# Side-chain edits at the interface between a minibinder and TsaE

A phenylalanine in a proline-containing loop marks this site on TsaE, a tRNA threonylcarbamoyladenosine biosynthesis protein from Rhodobacterales. Beside the loop lie a β-strand and a short stretch of helix. All structures here are predicted, and the effect of each edit comes from comparing computed interfaces, not from measurement.

Target sequence: MCSRSVSLTLSSSDETASLARHIAPLLTAGDVLLLDGPIGAGKSFFARTLILDLLPVPEDIPSPTFTLVQIYDAPDFEIWHCDLYRLSTPYEVQELGIEDAFQDAVCLIEWPDRLGDLTPPDALTLALSLTDMPGERNAVITATDPKWFPLLESLDV

Starting binder, 87 residues: QRELIISEDEENKWAYLIFIMELEGPGGGKRRYIFYLKIKFENLDDEEVEELLEEIFEAWEENDLEKFEELFERLYELLEELEEEEQ

This is the structural model for those sequences.
Amino acid sequence: MCSRSVSLTLSSSDETASLARHIAPLLTAGDVLLLDGPIGAGKSFFARTLILDLLPVPEDIPSPTFTLVQIYDAPDFEIWHCDLYRLSTPYEVQELGIEDAFQDAVCLIEWPDRLGDLTPPDALTLALSLTDMPGERNAVITATDPKWFPLLESLDV
Amino acid sequence: QRELIISEDEENKWAYLIFIMELEGPGGGKRRYIFYLKIKFENLDDEEVEELLEEIFEAWEENDLEKFEELFERLYELLEELEEEEQ
């Protein structure tokens, strides 16, 4: 099984938003995005931008700071936005129904290492990191499942 | 759909609380929020923790997200302080 990756430099938050909006229309139920990176790398901004692109009414909706999971009703599927930073055992993942969402919803998972063995092998990984330039981010987008390869090719020019 | 899940890890002396709140968005769609908290058994008897949990339960029952979040943050800060003192 072959992994493919594309590396991008995102010069500003506008470019992070453009990436989110590029990916959003390609998603369907069963798609999982793993959002990796340190605090402040733009994971939540990416996720929020992607979600708002998929919602029929592009309005601000409260996003509580201490939420583990937010579930949005998009027209064709639910979107599960999970921040697993505070997760301490895999038991909570099972109680929340997150595994079922991997098959039935679009899932955006921050701090995905907390999934351990529950990590879907067909997920797309977006790894964001800071650079020395203010506002700039590096993005590495990785997949092993062929369903993502057209997306990766569209980004690799 | 409002739910509360409480479970215990007797071996490691932790209580786990999962609060689920459902609100209606401006466009008529539903948004569900899942909040997670873990508390050491020894801290469940702390008077300040008990008082905050009671207020949190009330805000959760009333579906008052803004008040719930404020109280939840205060409880997180208190629990962090209690755990630091134990080290």

The binder's third strand pairs with target residues L68 to I71 through the backbone of R32 and I34. Its second helix covers the target loop around P64 and F66. Each mutant is compared with the baseline, the best design up to that point.

## The paired strand

Mutant 1 combines I5R, R32Q and E73Y. Binder I5 has no steady target contact, R32 lies against target I71 and forms a salt bridge with E78, and E73 rests on target F66. The mutant ranks level with the baseline and is set aside. Q32 keeps the strand pairing without the salt bridge, R5 hydrogen-bonds to the backbone of target E95, and both Y73 and binder F72 touch F66. Either the salt bridge matters little or the new contacts offset its loss.

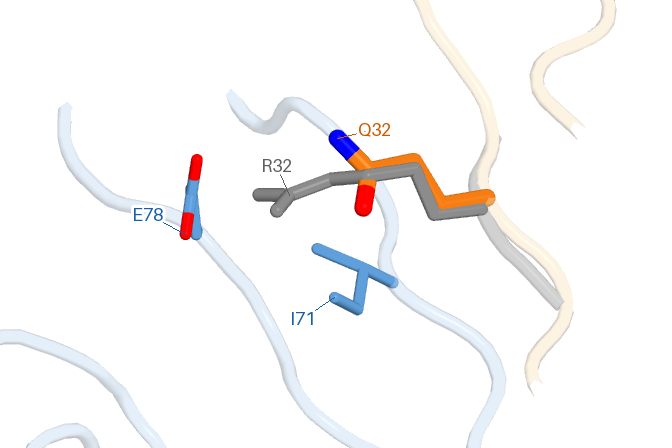
R32Q near target I71 and E78, with the old side chain in gray, the new one in orange and target residues in blue. Here and below, any dashes link polar atoms that lie close in one sampled model; the text goes by what most predictions agree on, which may be fewer bonds.

Mutant 2 carries Y33F, removing the hydroxyl from a ring that sits against target P64, T67 and Q70. The result is a predicted gain, and this becomes the baseline. F33 keeps those contacts and adds target I61, while binder R31 gains hydrogen bonds to target S63 and Q70. The hydroxyl had no steady hydrogen bond to the target, so a fully nonpolar ring probably fits better and may let R31 settle beside it.

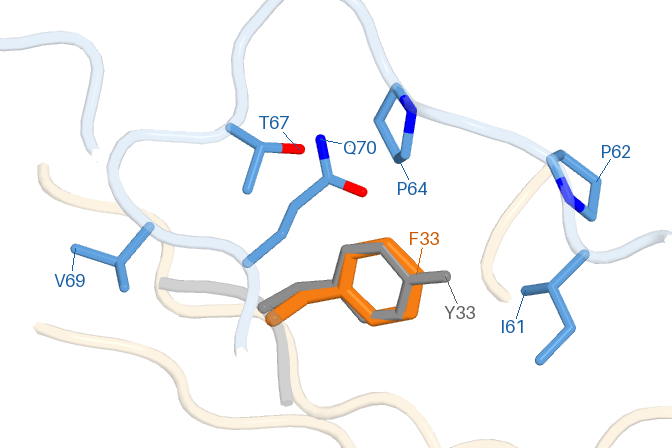
Y33F with target I61, P64, T67 and Q70.

Mutant 3 brings together Y16H, R31Q and R32F. Binder Y16 only grazes target E92, and R32 bridges to E78. R31 lies against target I61, Q70 and Y72, with hydrogen bonds to S63, Q70 and the backbone of I61 and P62. By the model, this mutant is less likely to bind. Q31 retains only Y72, F32 keeps the strand pairing but has no salt bridge, and H16 remains marginal. Binder F33 also trades target I61 for P62. Position 31 loses the most, although the edits cannot be separated here.

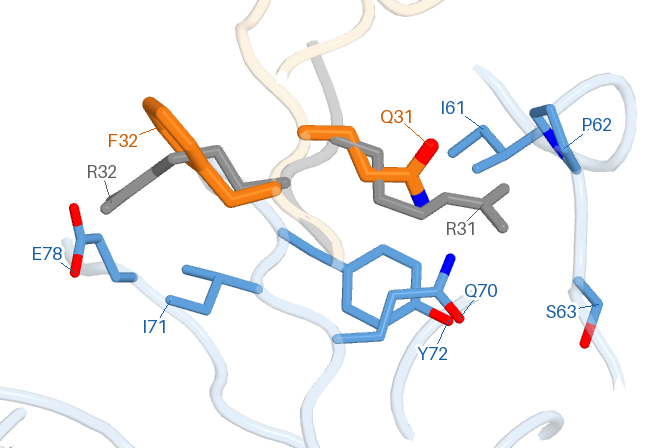
R31Q and R32F with target I61, S63, Q70, I71, Y72 and E78.

Mutant 4 applies R31Q alone to the arginine that links the target's loop and strand. It ranks lower, so R31 stays. Glutamine still meets target Q70 and Y72 but loses the hydrogen bonds to the loop, and binder F33 slips off I61. The shorter, neutral side chain probably cannot replace arginine's reach and multiple hydrogen-bond donors.

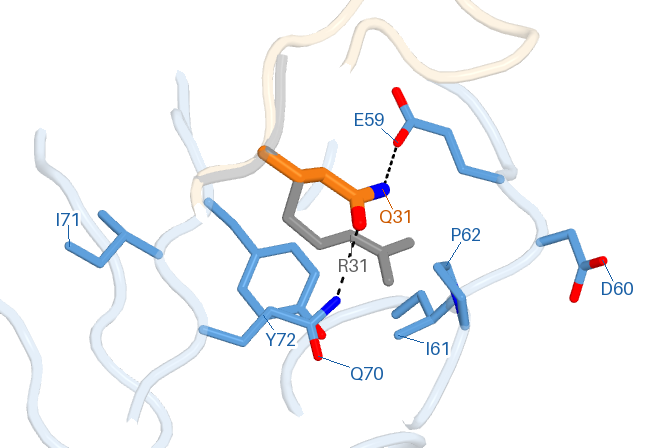
R31Q with target I61, P62, Q70 and Y72.

## The target loop from D60 to F66

Mutant 5 pairs F57L with E69D. Binder F57 makes no lasting target contact, whereas E69 touches target P64 and hydrogen-bonds to the side chain and backbone of T65. The predicted effect is neutral, and neither edit is kept. L57 remains off the interface. D69 lies against P64 and T65 and bonds to the backbone of T65 and F66, while binder R31 loses its bond to target P62.

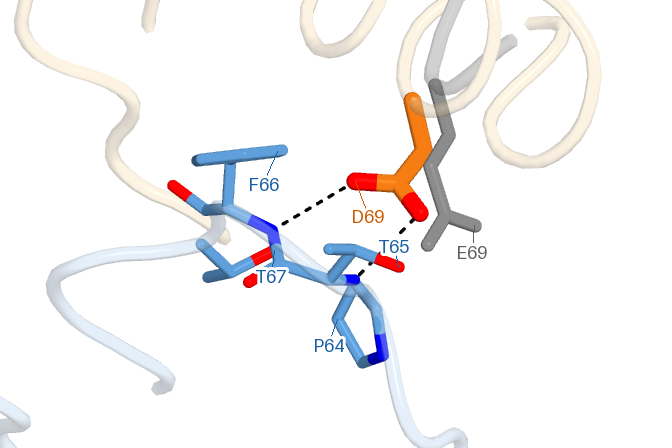
E69D with target P64, T65, F66 and T67.

Mutant 6 isolates E69D, shortening the acid that contacts target P64 and T65. The ranking is essentially unchanged, and the baseline stands. D69 again bonds to the backbone of T65 and F66, and binder L23 picks up a contact with target I61. Either acid can accept hydrogen bonds from the loop's backbone amides, which may explain why the two are interchangeable here.

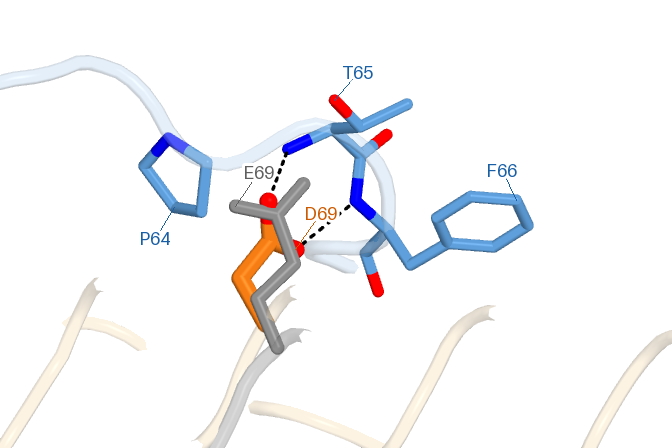
E69D with target P64, T65 and F66.

Mutant 7 combines P26T with E69D. Binder P26, in a loop, just brushes target D60, and E69 contacts P64 and T65 as before. The pair is computed to be favorable, and both edits enter the baseline. T26 rests against D60 and hydrogen-bonds to it through both backbone and side chain, while the D69 and L23 contacts of mutant 6 recur. Since E69D alone is neutral, P26T is the likely source of the gain, at least alongside D69. Threonine offers the aspartate a backbone NH and a hydroxyl, both absent in proline.

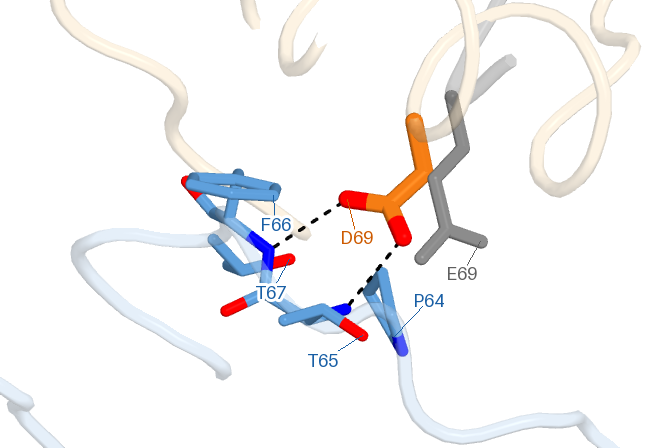
E69D beside target P64, T65, F66 and T67.

## The F66 and E92 patches and the binder's N-terminus

Mutant 8 introduces Y76H at a binder helix position whose ring lies against target F66 and R86. The model finds no appreciable difference, and Y76 is retained. Histidine touches the same residues, suggesting that a smaller, more polar ring covers this patch about as well.

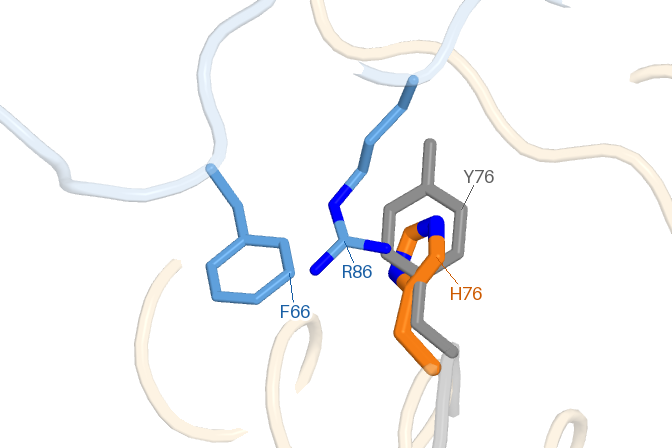
Y76H with target F66 and R86.

In mutant 9, Y36M replaces a tyrosine nestled among target L68, L87, E92 and L96. It ranks alongside the baseline and is not adopted. Methionine touches only E92, but binder Y16 now contacts and hydrogen-bonds to that glutamate. This may compensate for the lost leucine contacts, or those contacts may contribute less than their appearance suggests.

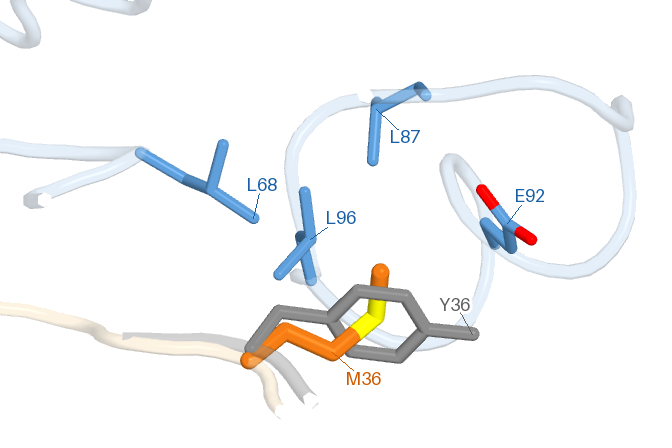
Y36M with target L68, L87, E92 and L96.

Mutant 10 carries Q1G at the binder's N-terminus, which has no steady contact with the target. There is neither a predicted gain nor a loss, so Q1 stays. Glycine makes no contact either. The bond from binder R31 to target P62 disappears, as in mutant 5, and so seems dispensable.

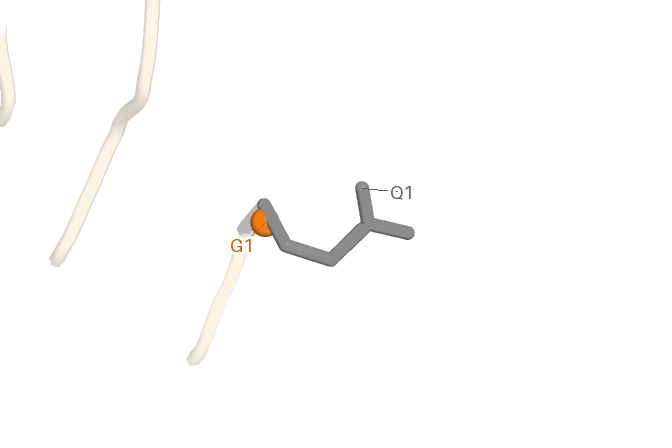
Q1G, with no target residue near enough to be drawn.

## The surface around target I61

Mutant 11 joins L23W and F33Q. Both original binder residues touch target I61, and F33 also covers P64, T67 and Q70. The predicted loss is large, and the mutant is discarded. W23 lies against P62 instead of I61, and Q33 keeps only T67 and Q70. Binder R31 loses its bond to the I61 backbone, and T26 exchanges its original D60 bonds for one to that residue's backbone. A polar amide may suit the nonpolar I61 and P64 surface poorly, and the bulky indole may displace the loop, but neither edit is tested alone.

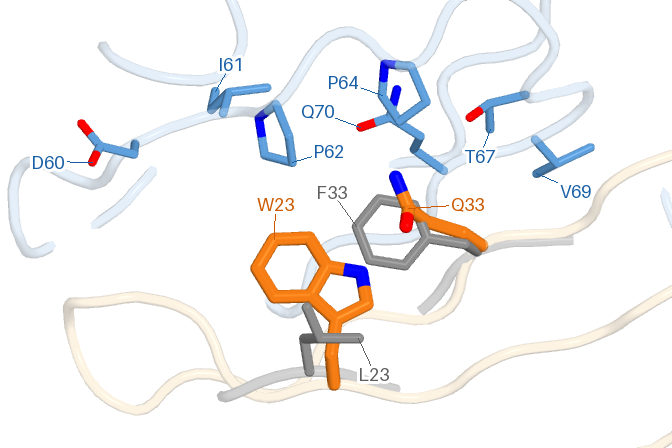
F33Q and L23W with target D60, I61, P62, P64, T67 and Q70.

Mutant 12 comprises Q1G, S7T and L23R. Binder Q1 and S7 lack steady target contacts, while L23 rests on target I61. This mutant ranks higher, and all three edits are carried forward. R23 still touches I61, presumably through its aliphatic stem, and G1 and T7 remain off the interface. Binder F72 gains contact with target F66, and R31 loses its P62 bond. Q1G is neutral alone, which points toward S7T or L23R. A positive charge near target E59 and D60 could help, but no salt bridge appears, and the contacts do not clearly explain the gain.

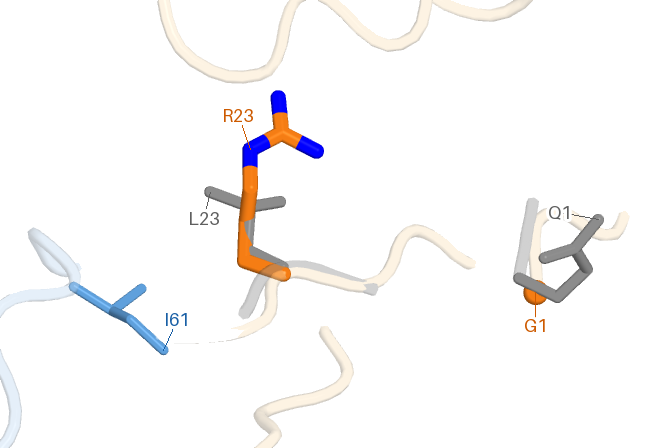
L23R and Q1G, with target I61.

## The binder loop, the adjoining strand and the first helix

Mutant 13 combines K30R with R31Q. Binder K30 only skims target I71, Y72 and D73, whereas R31 contacts I61, S63, Q70 and Y72. It ranks about even with the baseline, which is kept. R30 forms salt bridges with target D73 and E78, while Q31 touches Y72 and bonds to the D60 backbone. Binder R23 leaves I61 for P62 and a salt bridge with D60, and T26 gains a backbone bond to E59. Binder Y16 and I18 lose target Y91 and E95, respectively. Given that R31Q is unfavorable in mutant 4, the new charge pairs may be compensating for it.

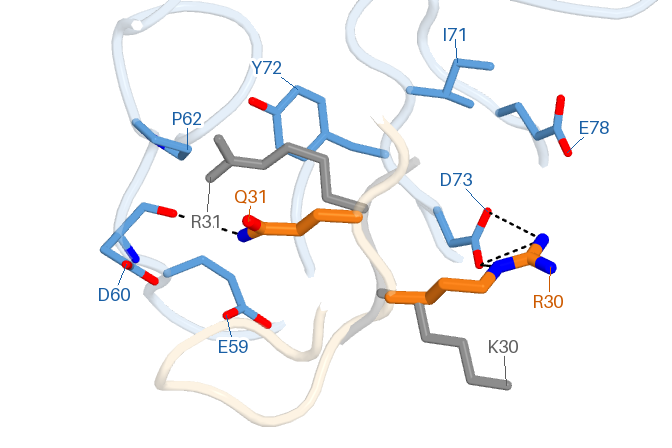
R31Q and K30R with target D60, Y72, D73 and E78.

Mutant 14 places E47P and E55Q in the binder's first helix, where neither glutamate steadily touches the target. The computed effect is negligible, and the edits are dropped. The replacements make no steady contacts either, consistent with both positions lying outside the interface.

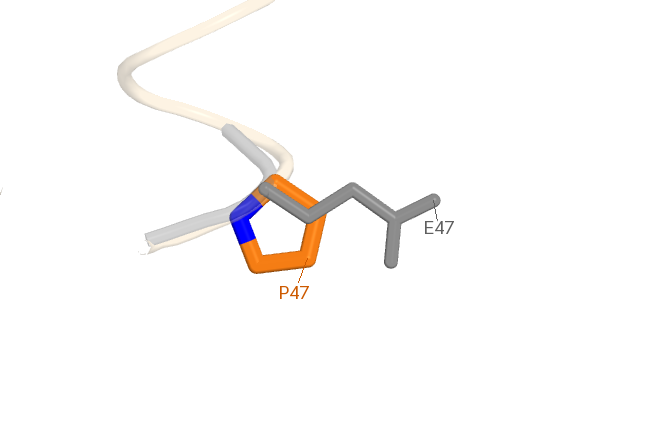
E47P, which has no target residue close enough to show.

Mutant 15 pairs G27L with R31L. Binder G27 makes glancing contact with target V57, and R31 holds its hydrogen bonds to S63, Q70 and the I61 backbone. By the model, the mutant is far less likely to bind, and it is not kept. The binder shifts on the target. L27 touches V57 and E59, with a backbone bond to E59, but L31 retains only Y72. Binder Y16, I18 and R23 lose target Y91, E95 and I61, respectively. Leucine cannot supply arginine's side-chain hydrogen bonds, a likely cause of the loss, although replacing the loop glycine may also contribute.

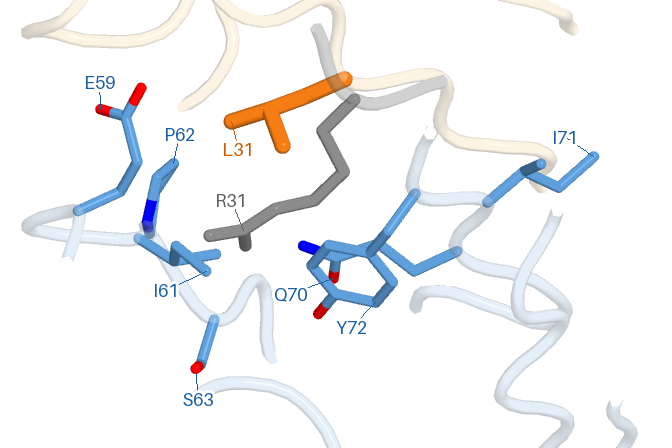
R31L with target I61, S63, Q70 and Y72.

## The complete interface

The best design is mutant 12, which differs from the start by Q1G, S7T, L23R, P26T, Y33F and E69D. It ranks far higher than the starting binder, and its interface is predicted with confidence.

Final binder: GRELIITEDEENKWAYLIFIMEREGTGGGKRRFIFYLKIKFENLDDEEVEELLEEIFEAWEENDLEKFDELFERLYELLEELEEEEQ

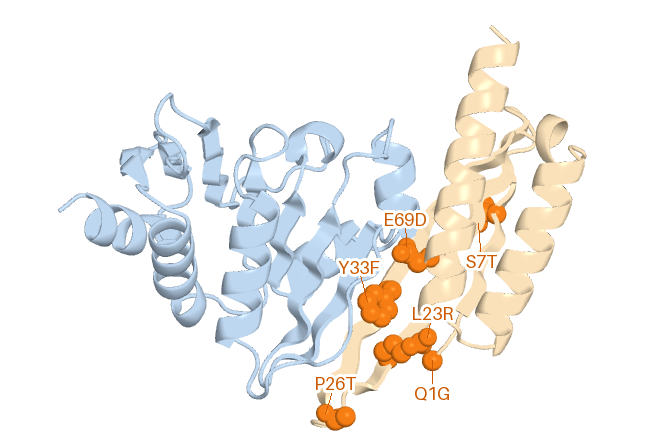
The final complex, with the target in pale blue, the binder in pale orange and side chains that differ from the start as orange spheres.

The predictions favor a binder that pairs with the target strand through positions 32 and 34 while gripping the preceding loop. Position 31 prefers arginine, which bonds to target S63, Q70 and the I61 backbone. Position 33 prefers phenylalanine to tyrosine against P64 and Q70. A hydrogen-bond donor such as threonine at 26 appears to suit target D60, and arginine at 23 fits against I61, though its own contribution is unresolved.

Either acid at binder position 69 serves the backbone around target T65. Binder F35, F72, E73 and a ring at 76 surround target F66. Toward the target helix, Y16, I18, Y36 and K38 cover S88, Y91, E92, E95 and L96, with methionine tolerated at 36.

The predictions disfavor removing R31 without compensating polar contacts. They weigh most heavily against the combinations L23W with F33Q and G27L with R31L, both of which loosen the binder's modelled hold around target I61.